# Reading a minibinder's interface with a bacterial DUF177 protein

The starting design is a 79-residue minibinder that lays its fourth strand alongside a strand of its target, a bacterial DUF177 domain-containing protein. All structures and binding changes described here are computed, not measured at the bench.

Target sequence: MLKIAFTKITTKEQYCELAYEGLILKGNLKRKSDNIVLFKANLNGILAHKCDSCGDDININVNENLELILSDGAFKDELGELSDAVEFFDGFIDLSELANSEIQSFKSDYFYCKNCKNNKGE

Starting binder: NPLTKEEVLELLKSAFPELVKEYGIEKVEELKLIEEYPDYNVYEMILLTKKGKKYHMIAQIDEKEKQVLIQKFEKLPPQ

The two are predicted to dock like this:
Amino acid sequence: MLKIAFTKITTKEQYCELAYEGLILKGNLKRKSDNIVLFKANLNGILAHKCDSCGDDININVNENLELILSDGAFKDELGELSDAVEFFDGFIDLSELANSEIQSFKSDYFYCKNCKNNKGE
Amino acid sequence: NPLTKEEVLELLKSAFPELVKEYGIEKVEELKLIEEYPDYNVYEMILLTKKGKKYHMIAQIDEKEKQVLIQKFEKLPPQ
Repeated sequence: MLKIAFTKITTKEQYCELAYEGLILKGNLKRKSDNIVLFKANLNGILAHKCDSCGDDININVNENLELILSDGAFKDELGELSDAVEFFDGFIDLSELANSEIQSFKSDYFYCKNCKNNKGE
Repeated sequence: NPLTKEEVLELLKSAFPELVKEYGIEKVEELKLIEEYPDYNVYEMILLTKKGKKYHMIAQIDEKEKQVLIQKFEKLPPQ
């Protein structure tokens, strides 16, 4: 389980690149405050999937930009701006968890093979 | 047991095929285990390309789960 300690992240941008399940998560970490790190990255590659109509194997292209607020402990924004924050409570950023979460979000859409897309015109 | 230069090269080719191809990485010229952890180790290395350029890389490697996280990848200045 590969981790980056919050204490190691400075106000200068820090490069990282993770290979995760055939995809590449590549980006930069930058400290914004005592407990806040901004993560700007791209998730890119080819994801094996099944057609949501017939179940045939397909490949889908992933190319997604991420901008995430990473919180060391509970996120302190008392003004109710809760979206986009990811909280970690052990002092470490788990990049694999971030990659997996984005993949699951991406898969929440529907994907079809050529045959299933074309059959509607008949 | 620390990974060999050849084992690290094969892991990089498997995990980062586009990076290896883009930079023409040919071999791991130097390899040093710099940190040990229960789940992964941190390696510092010098990579040699087909065009004779050298790169400095720092990477975390979880050998058991075959996961690699690159934390530094920079062209070395000329010697």

Binder V68 and I70 form backbone hydrogen bonds with target A19 and E17, respectively, while binder L69 nestles among target L2, I4, L18 and L95. The binder's second and third strands meet the target's N-terminus. Below, residues belong to the binder unless marked as the target's.

## D62N

Does strand 3 need a negative charge here? Apparently not, since predicted binding holds steady. Aspartate hydrogen-bonds to the backbone of target M1, whereas asparagine only grazes target M1 and L2, so that bond seems dispensable. The starting design remains the baseline.

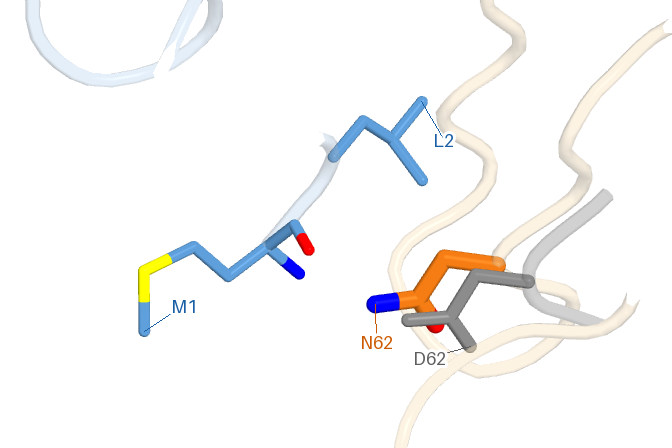
D62N beside target M1 and L2, with the old side chain gray, the new one orange and target residues blue. Dashes in these pictures mark polar contacts in a single prediction; the text follows the consensus of the predictions, so the two can differ.

## L69Y

What does an aromatic ring do in the middle of strand 4? It brings a large predicted loss, and leucine stays. The variant cannot be placed reliably, so its contacts are unknown, but tyrosine may be too bulky or polar for the hydrophobic patch leucine occupies.

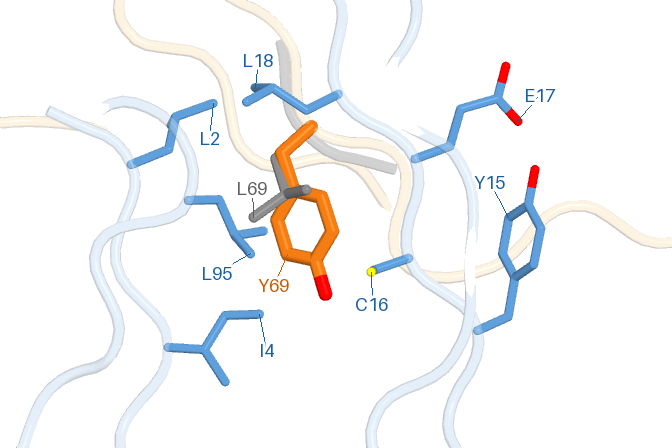
L69Y among target L2, I4, L18 and L95.

## Q60N

What if this strand 3 amide is one carbon shorter? The variant comes out ahead in the prediction and becomes the baseline. Both amides hydrogen-bond to the backbone of target K3, but now Y40 does too, D39 forms a salt bridge with that lysine, and Y37 meets target F92. The shorter side chain may draw these neighbors closer to the target.

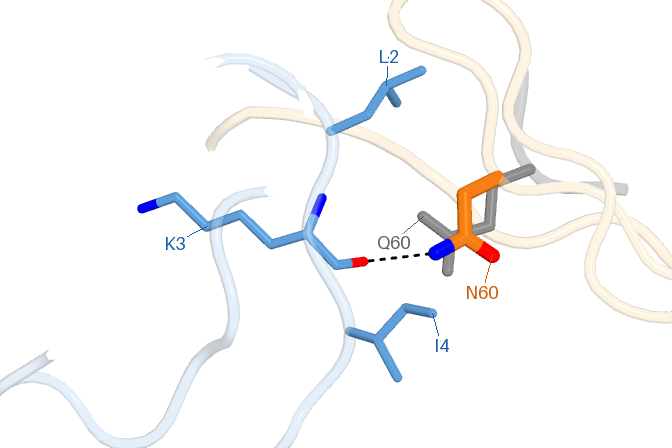
Q60N with target L2, K3 and I4.

## Q71I

How does a branched hydrocarbon compare with glutamine on strand 4? The calculation favors it, and I71 joins N60 in the baseline. Glutamine only brushes target I4 and Y15, whereas isoleucine's backbone hydrogen-bonds to target Q14, perhaps because β-branching suits an extended strand.

Elsewhere, L69 reaches target C16 and Q67 bonds to the backbone of target M1. Y40 gains target F92 but gives up its packing against target L2 and its bond to target K3.

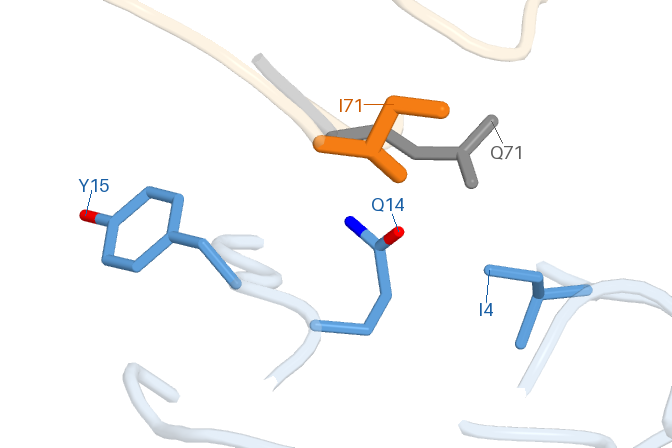
Q71I near target I4, Q14 and Y15.

## F16N

Can a small polar residue stand in for this loop's ring? The prediction is essentially unchanged. Phenylalanine lies against target E17, L18 and I24, while asparagine touches target A19. The contacts do not explain why this trade is even, and F16 stays.

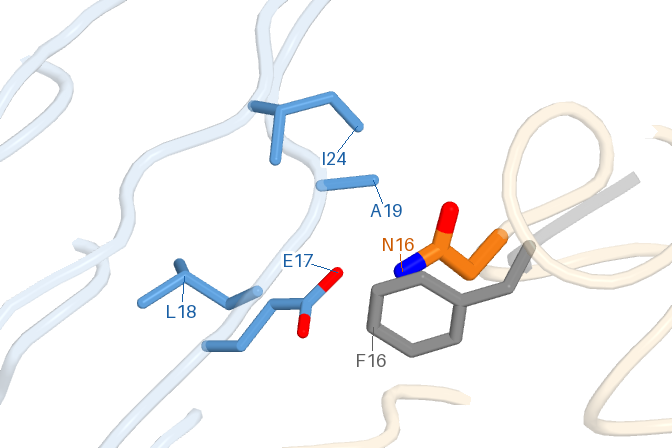
F16N with target E17, L18, A19 and I24.

## I71M

Must position 71 be branched? Unbranched methionine comes out level in the calculation, which suggests not. It preserves the backbone bond to target Q14 and adds packing against target I4 and Q14, with no evident benefit. The baseline keeps isoleucine.

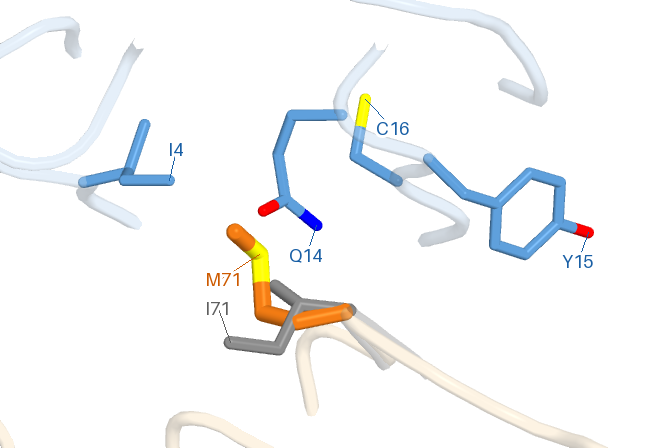
I71M beside target I4, Q14, Y15 and C16.

## I71T

What about a branched residue bearing a hydroxyl? Predicted binding hardly moves, and I71 remains. Threonine, which also suits strands, retains the backbone bond to target Q14, so some polarity appears tolerable.

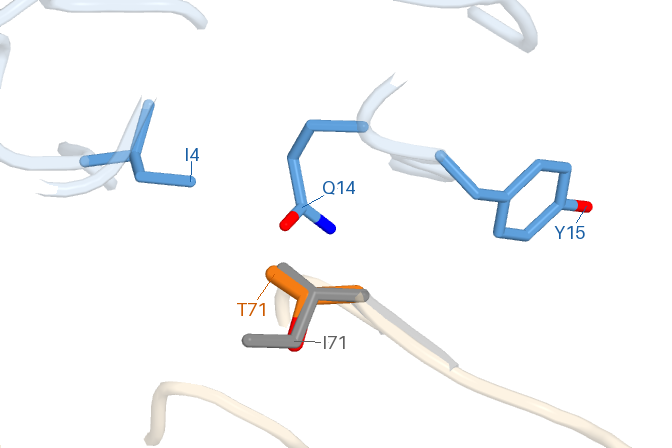
I71T with target I4, Q14 and Y15.

## I71N

How does a short amide fare at the same position? It is strongly disfavored by the calculation and is dropped. The bond to target Q14 disappears, leaving only glancing contact with target I4 and Y15. D39 also loses its salt bridge and L69 leaves target C16, suggesting that asparagine, a poor strand former, unsettles the wider interface.

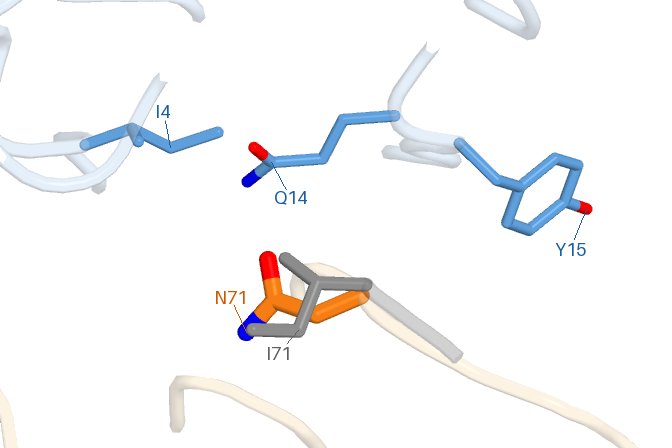
I71N near target I4, Q14 and Y15.

## L19K

What does a positive charge on helix 2 do? It is predicted to boost binding, and K19 enters the baseline alongside N60 and I71. Leucine scarcely reaches target E17, but lysine forms a salt bridge with it. That charge pairing is the likely source of the gain.

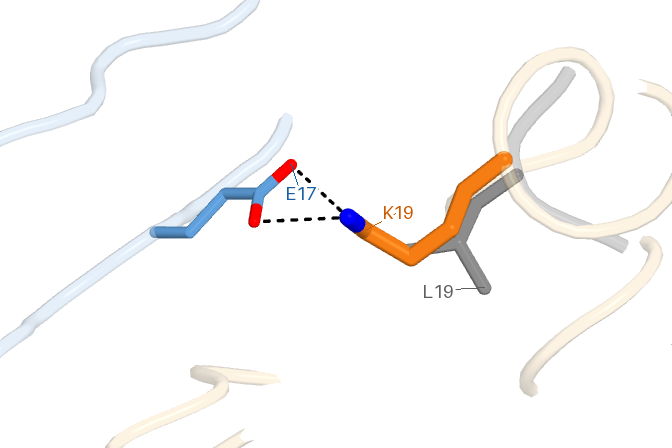
L19K beside target E17.

## D39E

Does the length of this loop's acid matter? It makes little difference to the prediction, so D39 stays. Glutamate keeps the salt bridge with target K3, and both it and D62 now rest against target M1. Either acid seems able to reach the lysine.

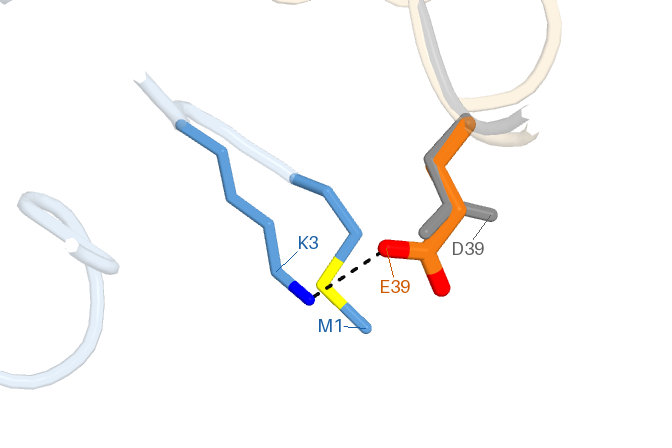
D39E with target M1 and K3.

## K19T

Would a small, neutral residue serve on helix 2? Threonine gives a predicted loss, and lysine is retained. The salt bridge with target E17 dwindles to a faint touch, consistent with threonine lacking both reach and charge.

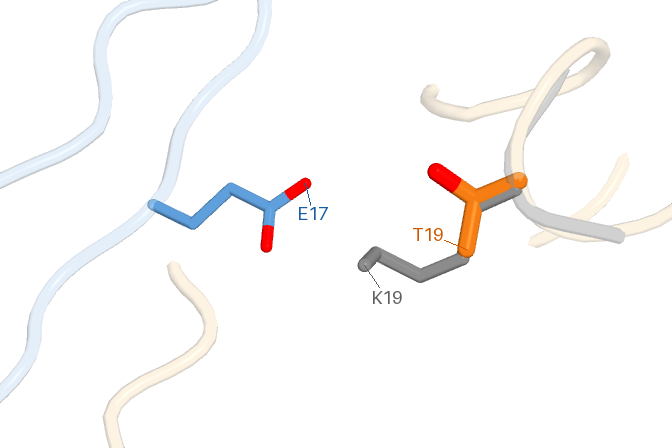
K19T near target E17.

## L69S

What happens when position 69 becomes small and polar? The variant falls far behind in the prediction and is set aside. Leucine contacts target L2, C16, L18 and L95, but serine keeps only the first, and I70 stops packing against target E17. Serine probably leaves the hydrophobic patch underfilled.

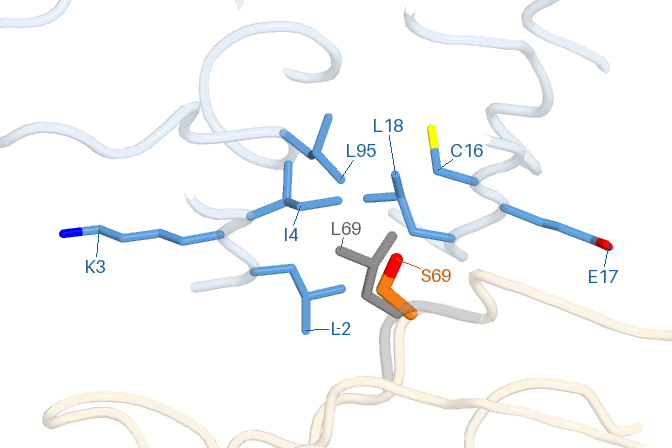
L69S among target L2, C16, L18 and L95.

## I71Q

How does the original glutamine behave now that K19 is present? It is predicted to diminish binding sharply, so isoleucine stays. The backbone bond to target Q14 goes, as does the packing of L69 against target C16 and of I70 against target E17. Like asparagine, glutamine appears to loosen the strand pairing.

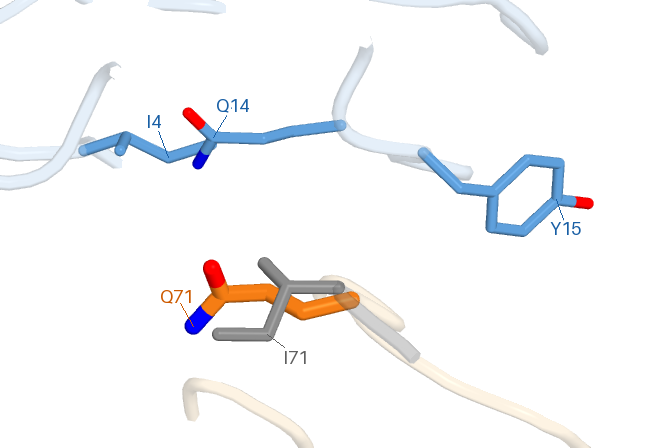
I71Q with target I4, Q14 and Y15.

## Y40D

Could an acid replace the strand 2 ring next to target K3? The calculation disfavors the swap, and Y40 is kept. Tyrosine leans on target K3 and F92, whereas aspartate merely skims the target's N-terminus. Although Y37 gains a hydrogen bond to target K8, D39 loses its salt bridge. The ring's packing seems more useful than a second acid.

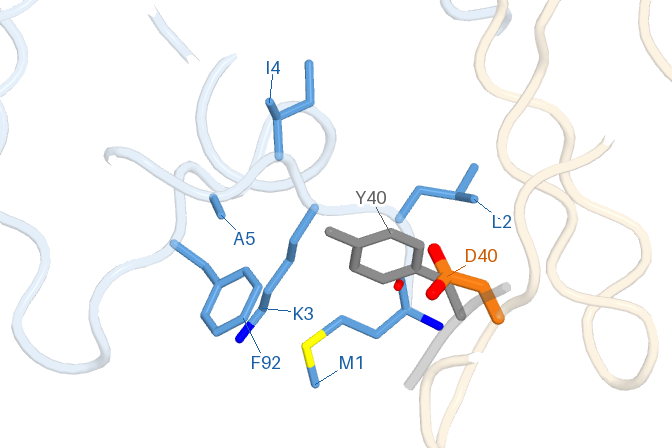
Y40D near target M1, L2, K3 and F92.

## Q67S

Does strand 4 need a long side chain at position 67? Serine roughly ties in the prediction, leaving the baseline unchanged. It still contacts target L2 but lacks glutamine's hydrogen bond to the backbone of target M1. E65 picks up such a bond, which may compensate.

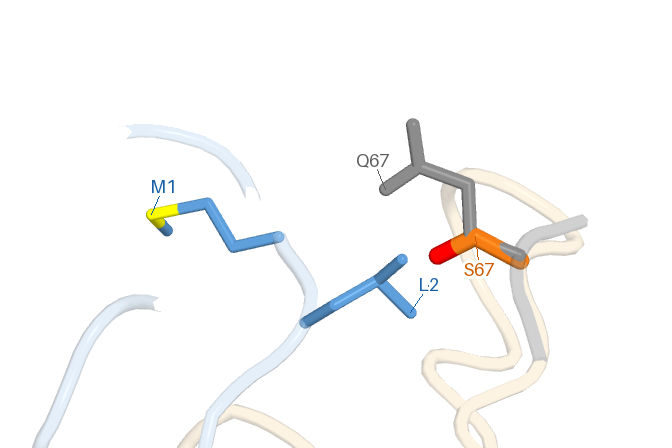
Q67S beside target M1 and L2.

## K19Y

How does a polar ring compare with lysine on helix 2? Tyrosine comes out behind in the prediction and is not adopted. It rests against target E17 and hydrogen-bonds to target E17 and K26, but the salt bridge is gone, along with I70's packing against that glutamate. Charge seems to matter more here than extra contacts.

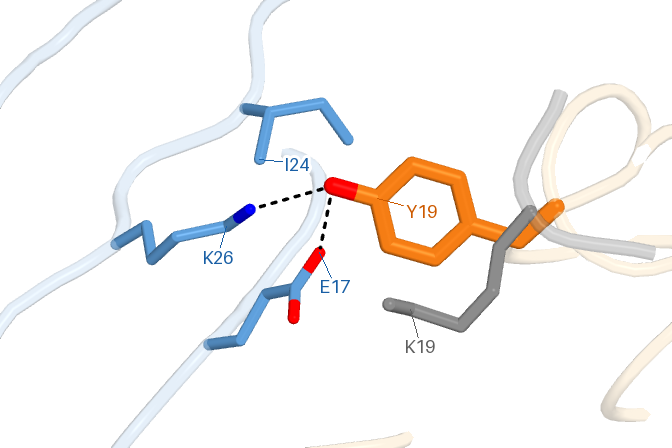
K19Y with target E17, I24 and K26.

## I70N

Does the side chain matter where the backbone makes the hydrogen bond? Here the mutation causes a large predicted loss, so I70 stays. Isoleucine both pairs with target E17 and packs against it. The variant has no trustworthy bound arrangement to inspect, though weaker strand preference and lost hydrophobic surface are plausible causes.

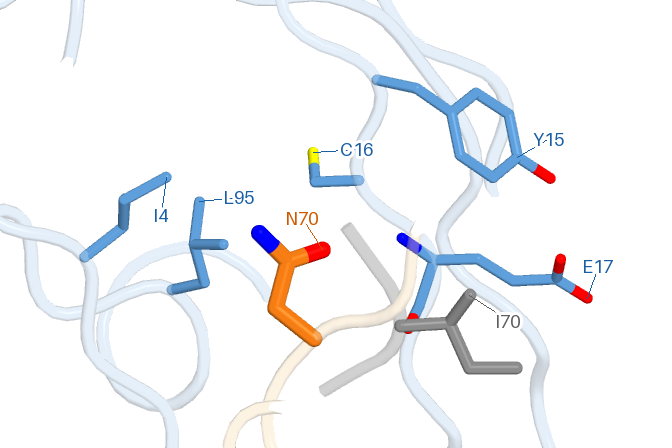
I70N laid onto the baseline's pose, near target Y15, C16 and E17.

## I71E

What does a negative charge do at position 71? Glutamate is predicted to diminish binding and is not carried forward. It settles against target I4 but lacks the backbone bond to target Q14. D39's salt bridge, Y40's contact with target F92 and L69's with target C16 also vanish, suggesting a shift across the interface.

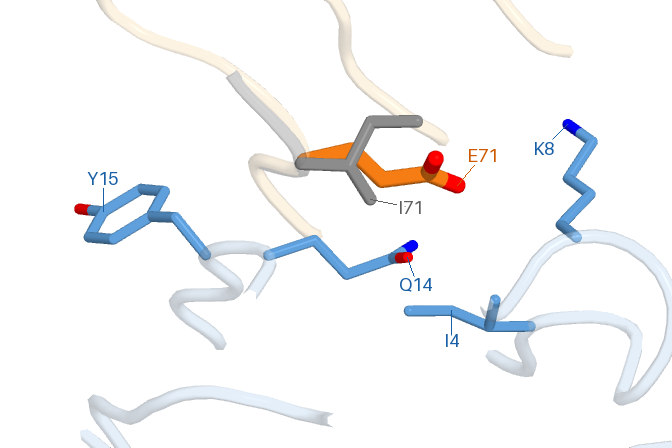
I71E with target I4, K8, Q14 and Y15.

## D62E

What if position 62 keeps its charge but grows longer? The computed result is about the same, and D62 remains. Glutamate gives up the hydrogen bond to the backbone of target M1 and hardly contacts that residue, again suggesting that this bond contributes little.

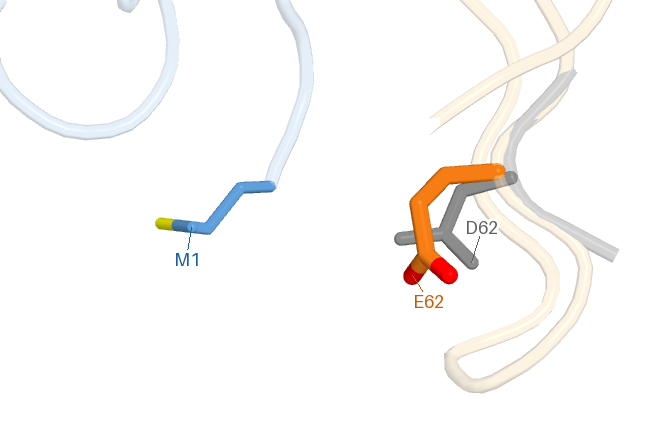
D62E beside target M1.

## Q60N/Q71I/L19K

The best design overall carries Q60N/Q71I/L19K. It comes out far ahead of the start in the prediction, and its interface is modelled with confidence.

Final binder: NPLTKEEVLELLKSAFPEKVKEYGIEKVEELKLIEEYPDYNVYEMILLTKKGKKYHMIANIDEKEKQVLIIKFEKLPPQ

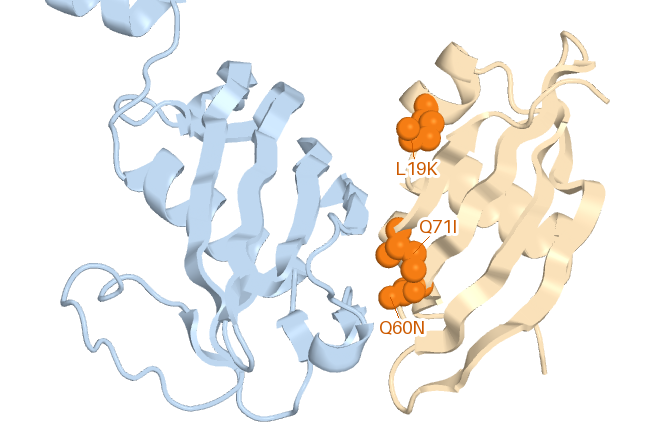
The final complex, with the target pale blue, the binder pale orange and the Q60N/Q71I/L19K side chains as orange spheres.

## What this target wants from a binder

Above all, the predictions favor a well-paired fourth strand, with leucine at 69 filling the patch of target L2, C16, L18 and L95, and isoleucine at 70 against target E17. At 71 they accept isoleucine, methionine or threonine, each of which preserves the backbone bond to target Q14.

Around that strand, they favor lysine at 19 opposite target E17, a short amide at 60 for the backbone of target K3, and tyrosine at 40 against target K3 and F92. The final model also sets Y37 against target F92 and pairs E35 with target K8, though no variant tests these binder positions. Either acid serves at 39, and positions 16, 62 and 67 tolerate the mutations tried.

The calculations argue against tyrosine or serine at 69, asparagine at 70, and asparagine, glutamine or glutamate at 71. They also disfavor trading the ring at 40 for aspartate or giving up the positive charge at 19.